Side-chain substitutions in a nanobody against a bacterial Dps protein

The surface this nanobody covers is formed mainly by two helical stretches of Dps, the bacterial DNA protection during starvation protein. It mixes charged and polar side chains with aliphatic and aromatic ones. All structures and binding effects described here are computed, and none has been measured.

Target sequence: MATVSYPETARFLNEYLADLSVLYQKLRSFHWNVEGPVFFTLHAKTEEYYDEVAEEIDEVAERILMIGSRPVSTLKEYLERASLKEAPAKAYRAEEIVGHLVQDFSTLVEALHRGIAVAEKEGDPGTVDLLTGSLQRYEKELWMLKSFSA

Starting nanobody: QVQLVESGGGVVQPGRSLRLSCAASGSISRLIIMGWYRQAPGKQRELVASISGSGLFTNYADSVKGRFTISRDNSKNTMYLQMNSLKPEDTAVYYCYAFYIFIDSDGKVGNADYWGQGTQVTVSS

Co-folded model of the target and the binder:
Amino acid sequence: MATVSYPETARFLNEYLADLSVLYQKLRSFHWNVEGPVFFTLHAKTEEYYDEVAEEIDEVAERILMIGSRPVSTLKEYLERASLKEAPAKAYRAEEIVGHLVQDFSTLVEALHRGIAVAEKEGDPGTVDLLTGSLQRYEKELWMLKSFSA
Amino acid sequence: QVQLVESGGGVVQPGRSLRLSCAASGSISRLIIMGWYRQAPGKQRELVASISGSGLFTNYADSVKGRFTISRDNSKNTMYLQMNSLKPEDTAVYYCYAFYIFIDSDGKVGNADYWGQGTQVTVSS
């Protein structure tokens, strides 16, 4: 895979795919382990989030294939490449879950800005469009988390 | 670091209008949210309106929908709250709020909330 159409873009997308994969499992853990007031709201919201992340994972992996590279596809590689950190398996109250999500979505927003710049520099408008859509979604979710849960 | 400076508060009669301004200044950061909160005596602080850093998304408390409009001027890094048809129940201290993402000195992504000092709005006959 040394000669892909957009090698730096492919490298970014694999790092991003790893982050999404860690986030996906974290959201499932929060969904299973949320306790206390607002349980029903966070239980439903974390499920909405991990469903959306699962769709995004597929889109990113397929984009990696479309530009001539191989998507990272093992849990070990996801943990090695991701900048997001796993959360302990334990009971979580809403405030704690929101704190984790605000931090993780902030990390993804910064990563997406960097990835858009990489894709623009390499002249990959398909990836710019994909990542811009993701960026707007995570900015919206941060806005919602901070405006309505604070 | 980010500093928020409010202006535009005052005393007005019911049915009148005021326009609040919040100017943001400070270090390089990525703005995600700006908004206005208010706190009346003896009550908890509540969200009045918020706007995303891009300007694409706005939200309003039900009590102010149709009367208040939040906006931003990106060139001046300033947020506004146009408050029309003011009612006595709008009397409160209004606080400017912002949420930013930044890269800390270790290269890690961080986030922070910033609050202004507040400006009094009083609606009375």

Residues are numbered sequentially along each chain, not by an antibody scheme. One target helix presents Gln103, Ser106, Glu110 and His113, and the other presents Lys140, Trp143 and Lys146. Each trial modifies the current lead, the best design so far, which at first is the starting nanobody.

Trial 1 is R30H + V109S. Binder Arg30, in CDR1, forms a salt bridge with target Glu110 and a hydrogen bond to His113. Binder Val109, in CDR3, rests against target Ser106, Thr107 and Glu110 and makes a backbone hydrogen bond to Gln103. The variant is predicted to bind far more weakly. His30 keeps contact only with His113, and Ser109 only with Glu110. Both sites lose interactions, so either could be responsible.

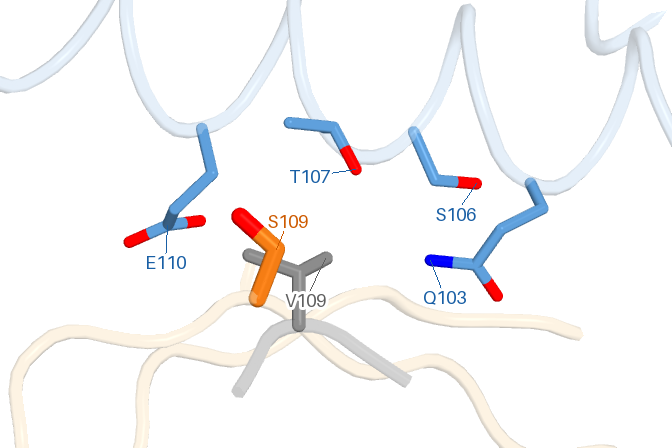
V109S beside target Gln103, Ser106, Thr107 and Glu110, with the old side chain gray, the new one orange and target residues blue. Throughout, dashed lines are the polar contacts of just the one model drawn; the discussion ignores those that don't recur across predictions.

Trial 2, R30Y + D113L, replaces two salt-bridging binder residues: Arg30, paired with target Glu110, and Asp113 of CDR3, paired with target Lys146. It underperforms severely in silico. The model cannot place the variant reliably, so its contacts are unknown. Removing a charge pair from each helix is a plausible cause.

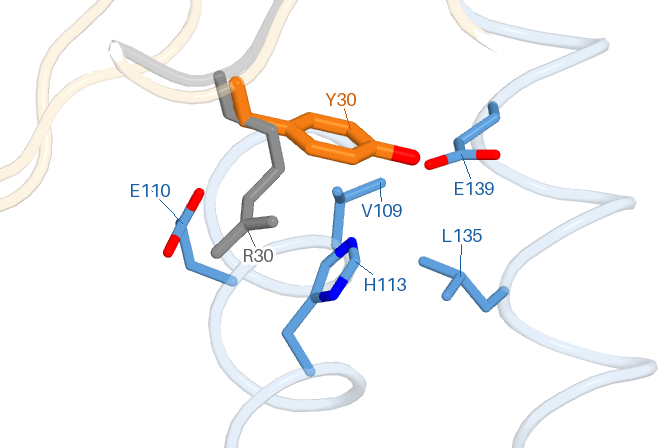
R30Y overlaid on the earlier design's pose, near target Glu110, His113 and Glu139.

Trial 3, R30Q + Y97W, changes the same arginine along with binder Tyr97, which only grazes target Lys146. The pair is predicted to be damaging. Gln30 retains the hydrogen bond to target His113 but loses Glu110, while Trp97 settles against Lys146 and binder Ile103 moves against Glu110. The added packing apparently fails to replace the salt bridge, although the tryptophan may carry its own cost.

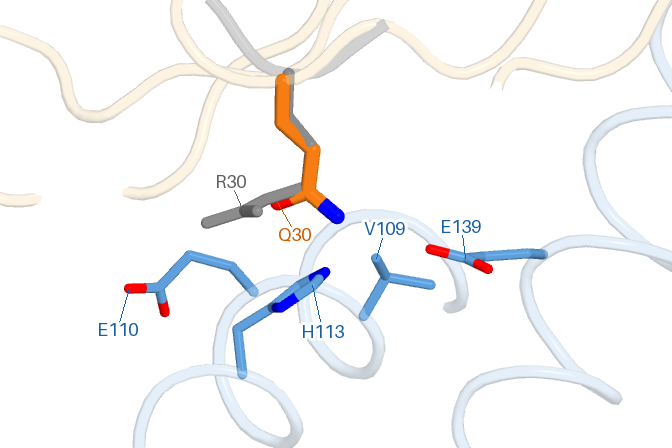
R30Q with target Val109, Glu110, His113 and Glu139.

Trial 4 makes the single substitution N111V in CDR3, where Asn111 hydrogen-bonds to target Gln103. By the model, this variant is less likely to bind. Val111 merely brushes target Ser106. A valine side chain cannot form hydrogen bonds, so the position probably loses a useful polar contact and gains little packing in return.

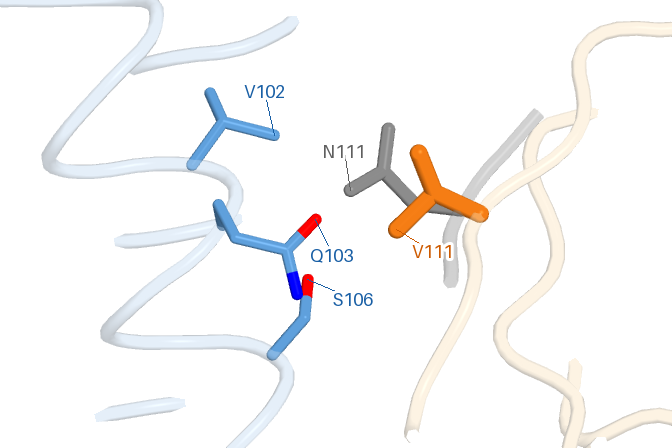
N111V with target Val102, Gln103 and Ser106.

Trial 5 is I33Q, at a CDR1 residue lying against target Trp143 and Lys146. Predicted binding is weaker. Gln33 still touches Trp143 and adds hydrogen bonds to that residue's backbone and to target Ser147, but leaves Lys146. New hydrogen bonds need not be a net gain: a long polar side chain may fit poorly here, or cost more to strip of water than its bonds repay.

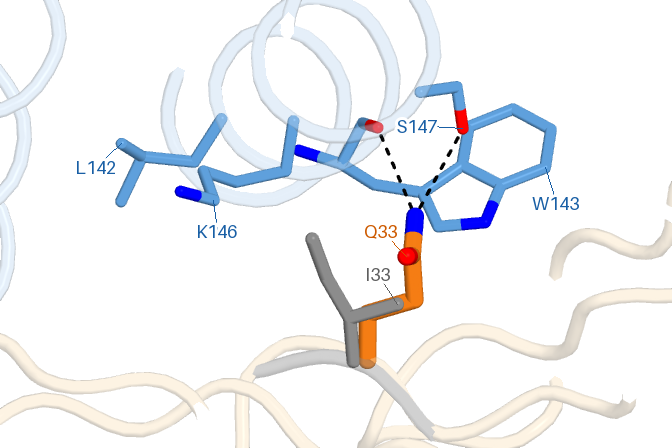
I33Q among target Leu142, Trp143, Lys146 and Ser147.

Trial 6, I103V, shortens a CDR3 side chain that scarcely reaches target Glu110. The substitution is predicted to be tolerated, with essentially no change, and the current lead stays. Val103 sits more closely against Glu110, which suggests that this peripheral contact matters little.

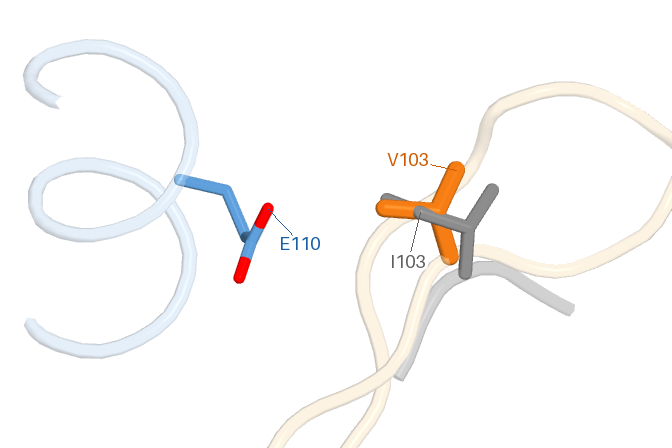
I103V beside target Glu110.

Trial 7 combines F57M + Y97N. Binder Phe57, in CDR2, lies against target Lys140 and Trp143, while Tyr97 has its glancing contact with target Lys146. The combination underperforms in silico. Met57 reaches the same partners as before, and Asn97 has no persistent contact. A flexible methionine may cover the tryptophan less well than a ring does, but the loss of Tyr97 could also contribute.

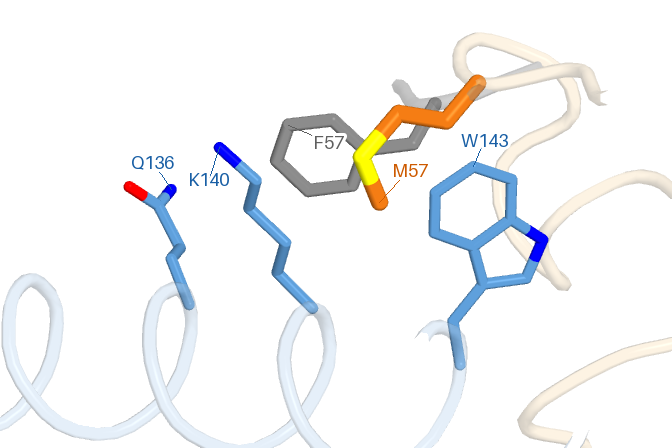
F57M with target Gln136, Lys140 and Trp143.

Trial 8, F57M + I101S, repeats that methionine and alters Ile101 of CDR3, which nestles among target Ser106, Val109 and Glu110. This is predicted to be highly damaging, and no dependable bound arrangement emerges. The drop exceeds that of trial 7, hinting that serine cannot replace the nonpolar bulk of Ile101, although I101S is not tested alone.

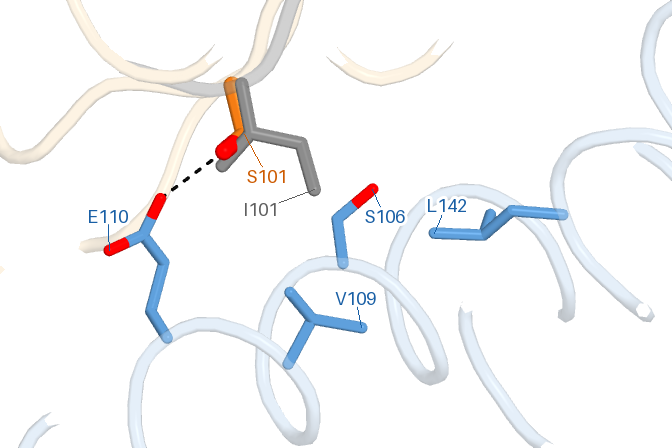
I101S with target Ser106, Val109, Glu110 and Leu142.

Trial 9 is S52Y + V109F. Binder Ser52, in CDR2, touches target Trp143, and binder Val109 lies along the helix at target Ser106, Thr107 and Glu110. The model finds the variant far less likely to bind and leaves its position uncertain. Both substitutions put large rings where compact residues already meet the target, so crowding is a reasonable guess.

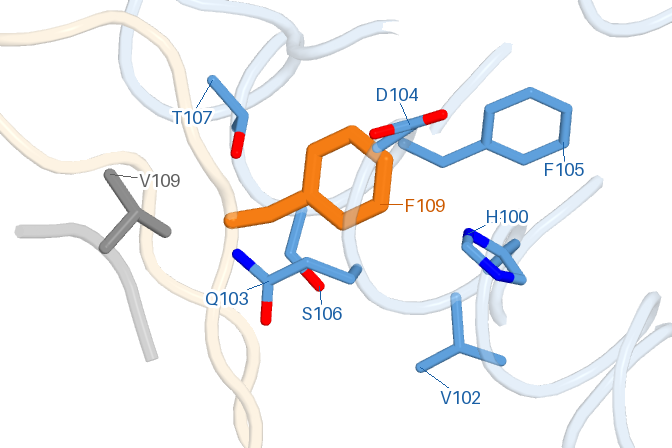
V109F overlaid on the earlier design's pose, near target Gln103, Ser106 and Thr107.

Trial 10, R30N + S52I, changes the binder residues that meet target Glu110 and His113 at one site and Trp143 at the other. Much weaker binding is predicted, with no trustworthy structure to inspect. Asparagine is short and uncharged and cannot reproduce the salt bridge, and a branched isoleucine may also crowd Trp143.

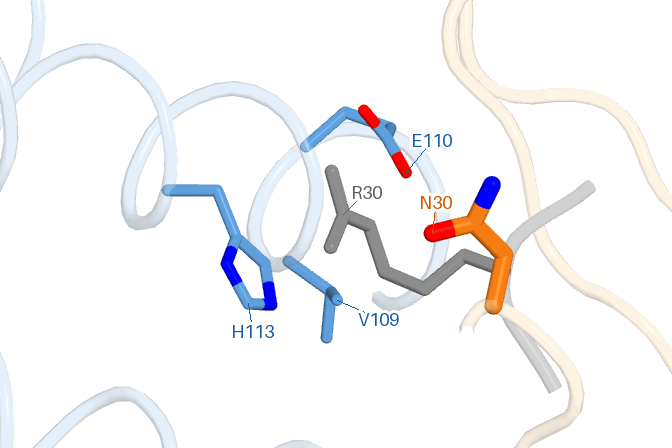
R30N overlaid on the earlier design's pose, near target Val109, Glu110 and His113.

Trial 11, F99Y, adds a hydroxyl to the CDR3 ring that rests on target Val102 and Lys146. This alone is predicted to be severely damaging. The variant cannot be positioned with confidence, so no contacts explain the result. One possibility is that the ring tip occupies a snug space with neither room nor a partner for a hydroxyl.

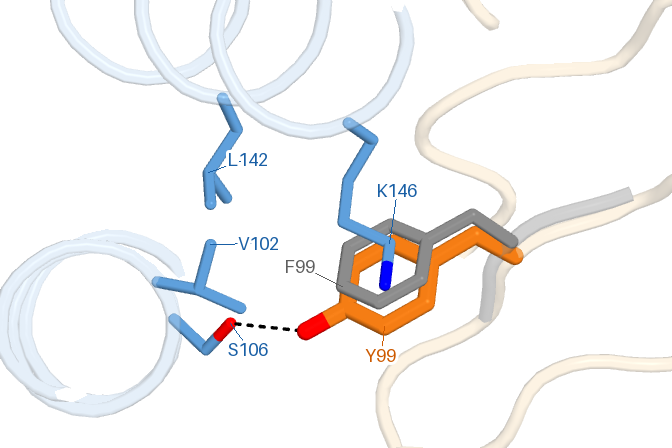
F99Y among target Val102, Ser106, Leu142 and Lys146.

Trial 12, T58I + N59F, alters neighbors in CDR2. Thr58 only skims target Trp143, whereas Asn59 lies against it. The variant outperforms the current lead in silico, and both substitutions are carried forward. Ile58 remains marginal and Phe59 takes over the contact with Trp143. Elsewhere, binder Leu56 gains contact with target Gln136, and binder Ile103 with target Glu110. Aromatic packing against the tryptophan is a plausible explanation, but the trial does not separate the two substitutions.

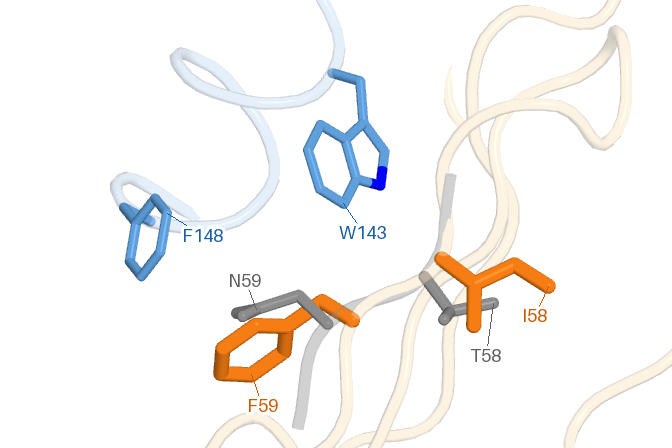
T58I + N59F with target Trp143 and Phe148.

Trial 13 applies R30E + V109S to the new lead, in which Arg30 still pairs with target Glu110 and binder Val109 still meets target Gln103, Ser106, Thr107 and Glu110. The variant is far less likely to bind, by the model, and has no well-defined placement. Glu30 would bring a negative charge toward Glu110, probably turning attraction into repulsion, while Ser109 offers less surface for packing.

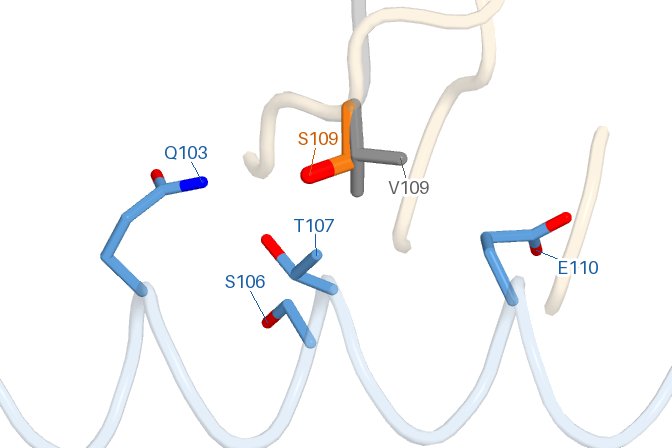
V109S overlaid on the earlier design's pose, near target Gln103, Ser106, Thr107 and Glu110.

Trial 14, I33A, trims the CDR1 side chain that touches target Trp143 and Lys146. The substitution is predicted to be strongly advantageous and joins the current lead. Ala33 keeps Trp143 but gives up Lys146. Binder Ser50 now fits against Trp143, and binder Leu56 loses its contact with target Gln136. A smaller residue may let the surrounding loops close around the tryptophan. That reading also fits the poor result with the longer glutamine, though I33Q was tried before CDR2 changed.

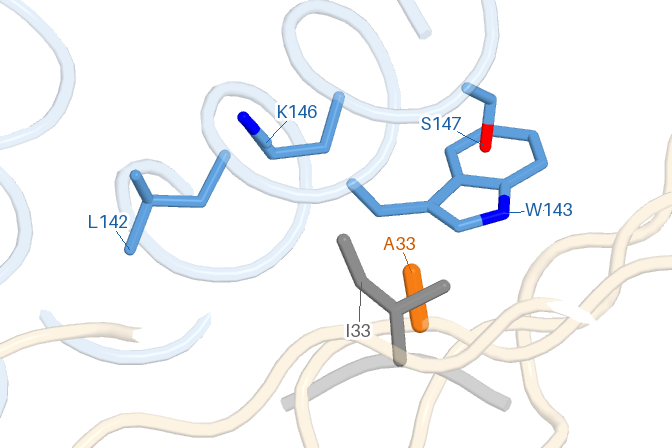
I33A among target Leu142, Trp143, Lys146 and Ser147.

Trial 15 is F57L + V109I. Binder Phe57 covers target Lys140 and Trp143, and binder Val109 has its contacts from target Gln103 to Glu110. The variant is predicted to bind more weakly and is not kept. Both new residues retain their predecessors' partners, and binder Ile103 slips away from Glu110. These contacts explain little, although the lost ring or the extra bulk at position 109 might impair the fit.

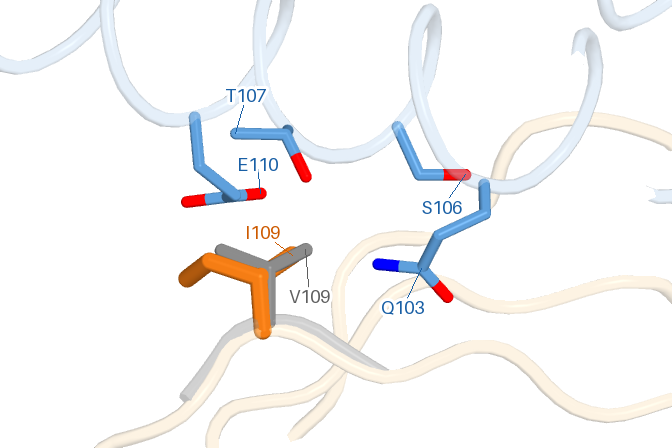
V109I with target Gln103, Ser106, Thr107 and Glu110.

The best design overall comes from trial 14 and carries I33A + T58I + N59F. It is predicted to bind far more tightly than the starting nanobody, and its interface is modelled with confidence.

Final sequence: QVQLVESGGGVVQPGRSLRLSCAASGSISRLIAMGWYRQAPGKQRELVASISGSGLFIFYADSVKGRFTISRDNSKNTMYLQMNSLKPEDTAVYYCYAFYIFIDSDGKVGNADYWGQGTQVTVSS

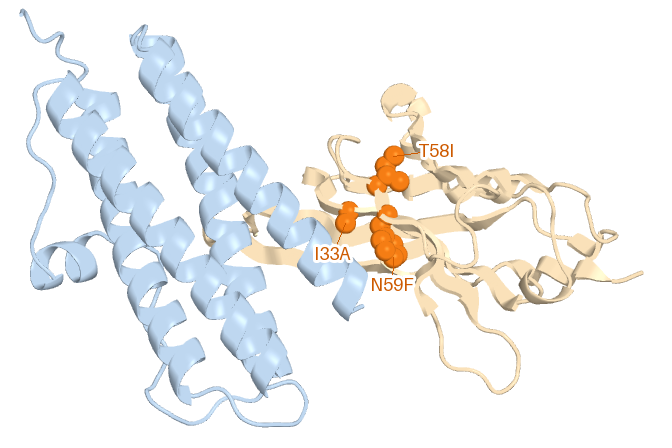
The final complex, with the target pale blue, the binder pale orange and side chains that differ from the start as orange spheres.

Around target Trp143, the predictions favor a binder that combines small and aromatic side chains: Ala33, Ser50 and Ser52 together with Phe57 and Phe59. In the final model Phe59, introduced alongside Ile58, also reaches target Phe148. The binder's framework residues Tyr37, Leu47 and Trp115 extend the interface over target Ser147, Phe148 and Ala150, though no trial tests them. Along the other helix, the predictions favor closely fitting nonpolar residues at binder Phe99, Ile101 and Val109. They also favor retaining the polar pairings of binder Arg30 with target Glu110 and His113, binder Asn111 with target Gln103, and binder Asp113 with target Lys146.

The clearest changes to avoid, each predicted to be damaging alone, are glutamine at binder position 33, tyrosine at 99 and valine at 111. Paired substitutions argue less directly against removing the charge at 30 or 113, enlarging 52, replacing the ring at 57, shrinking 101 or changing the valine at 109.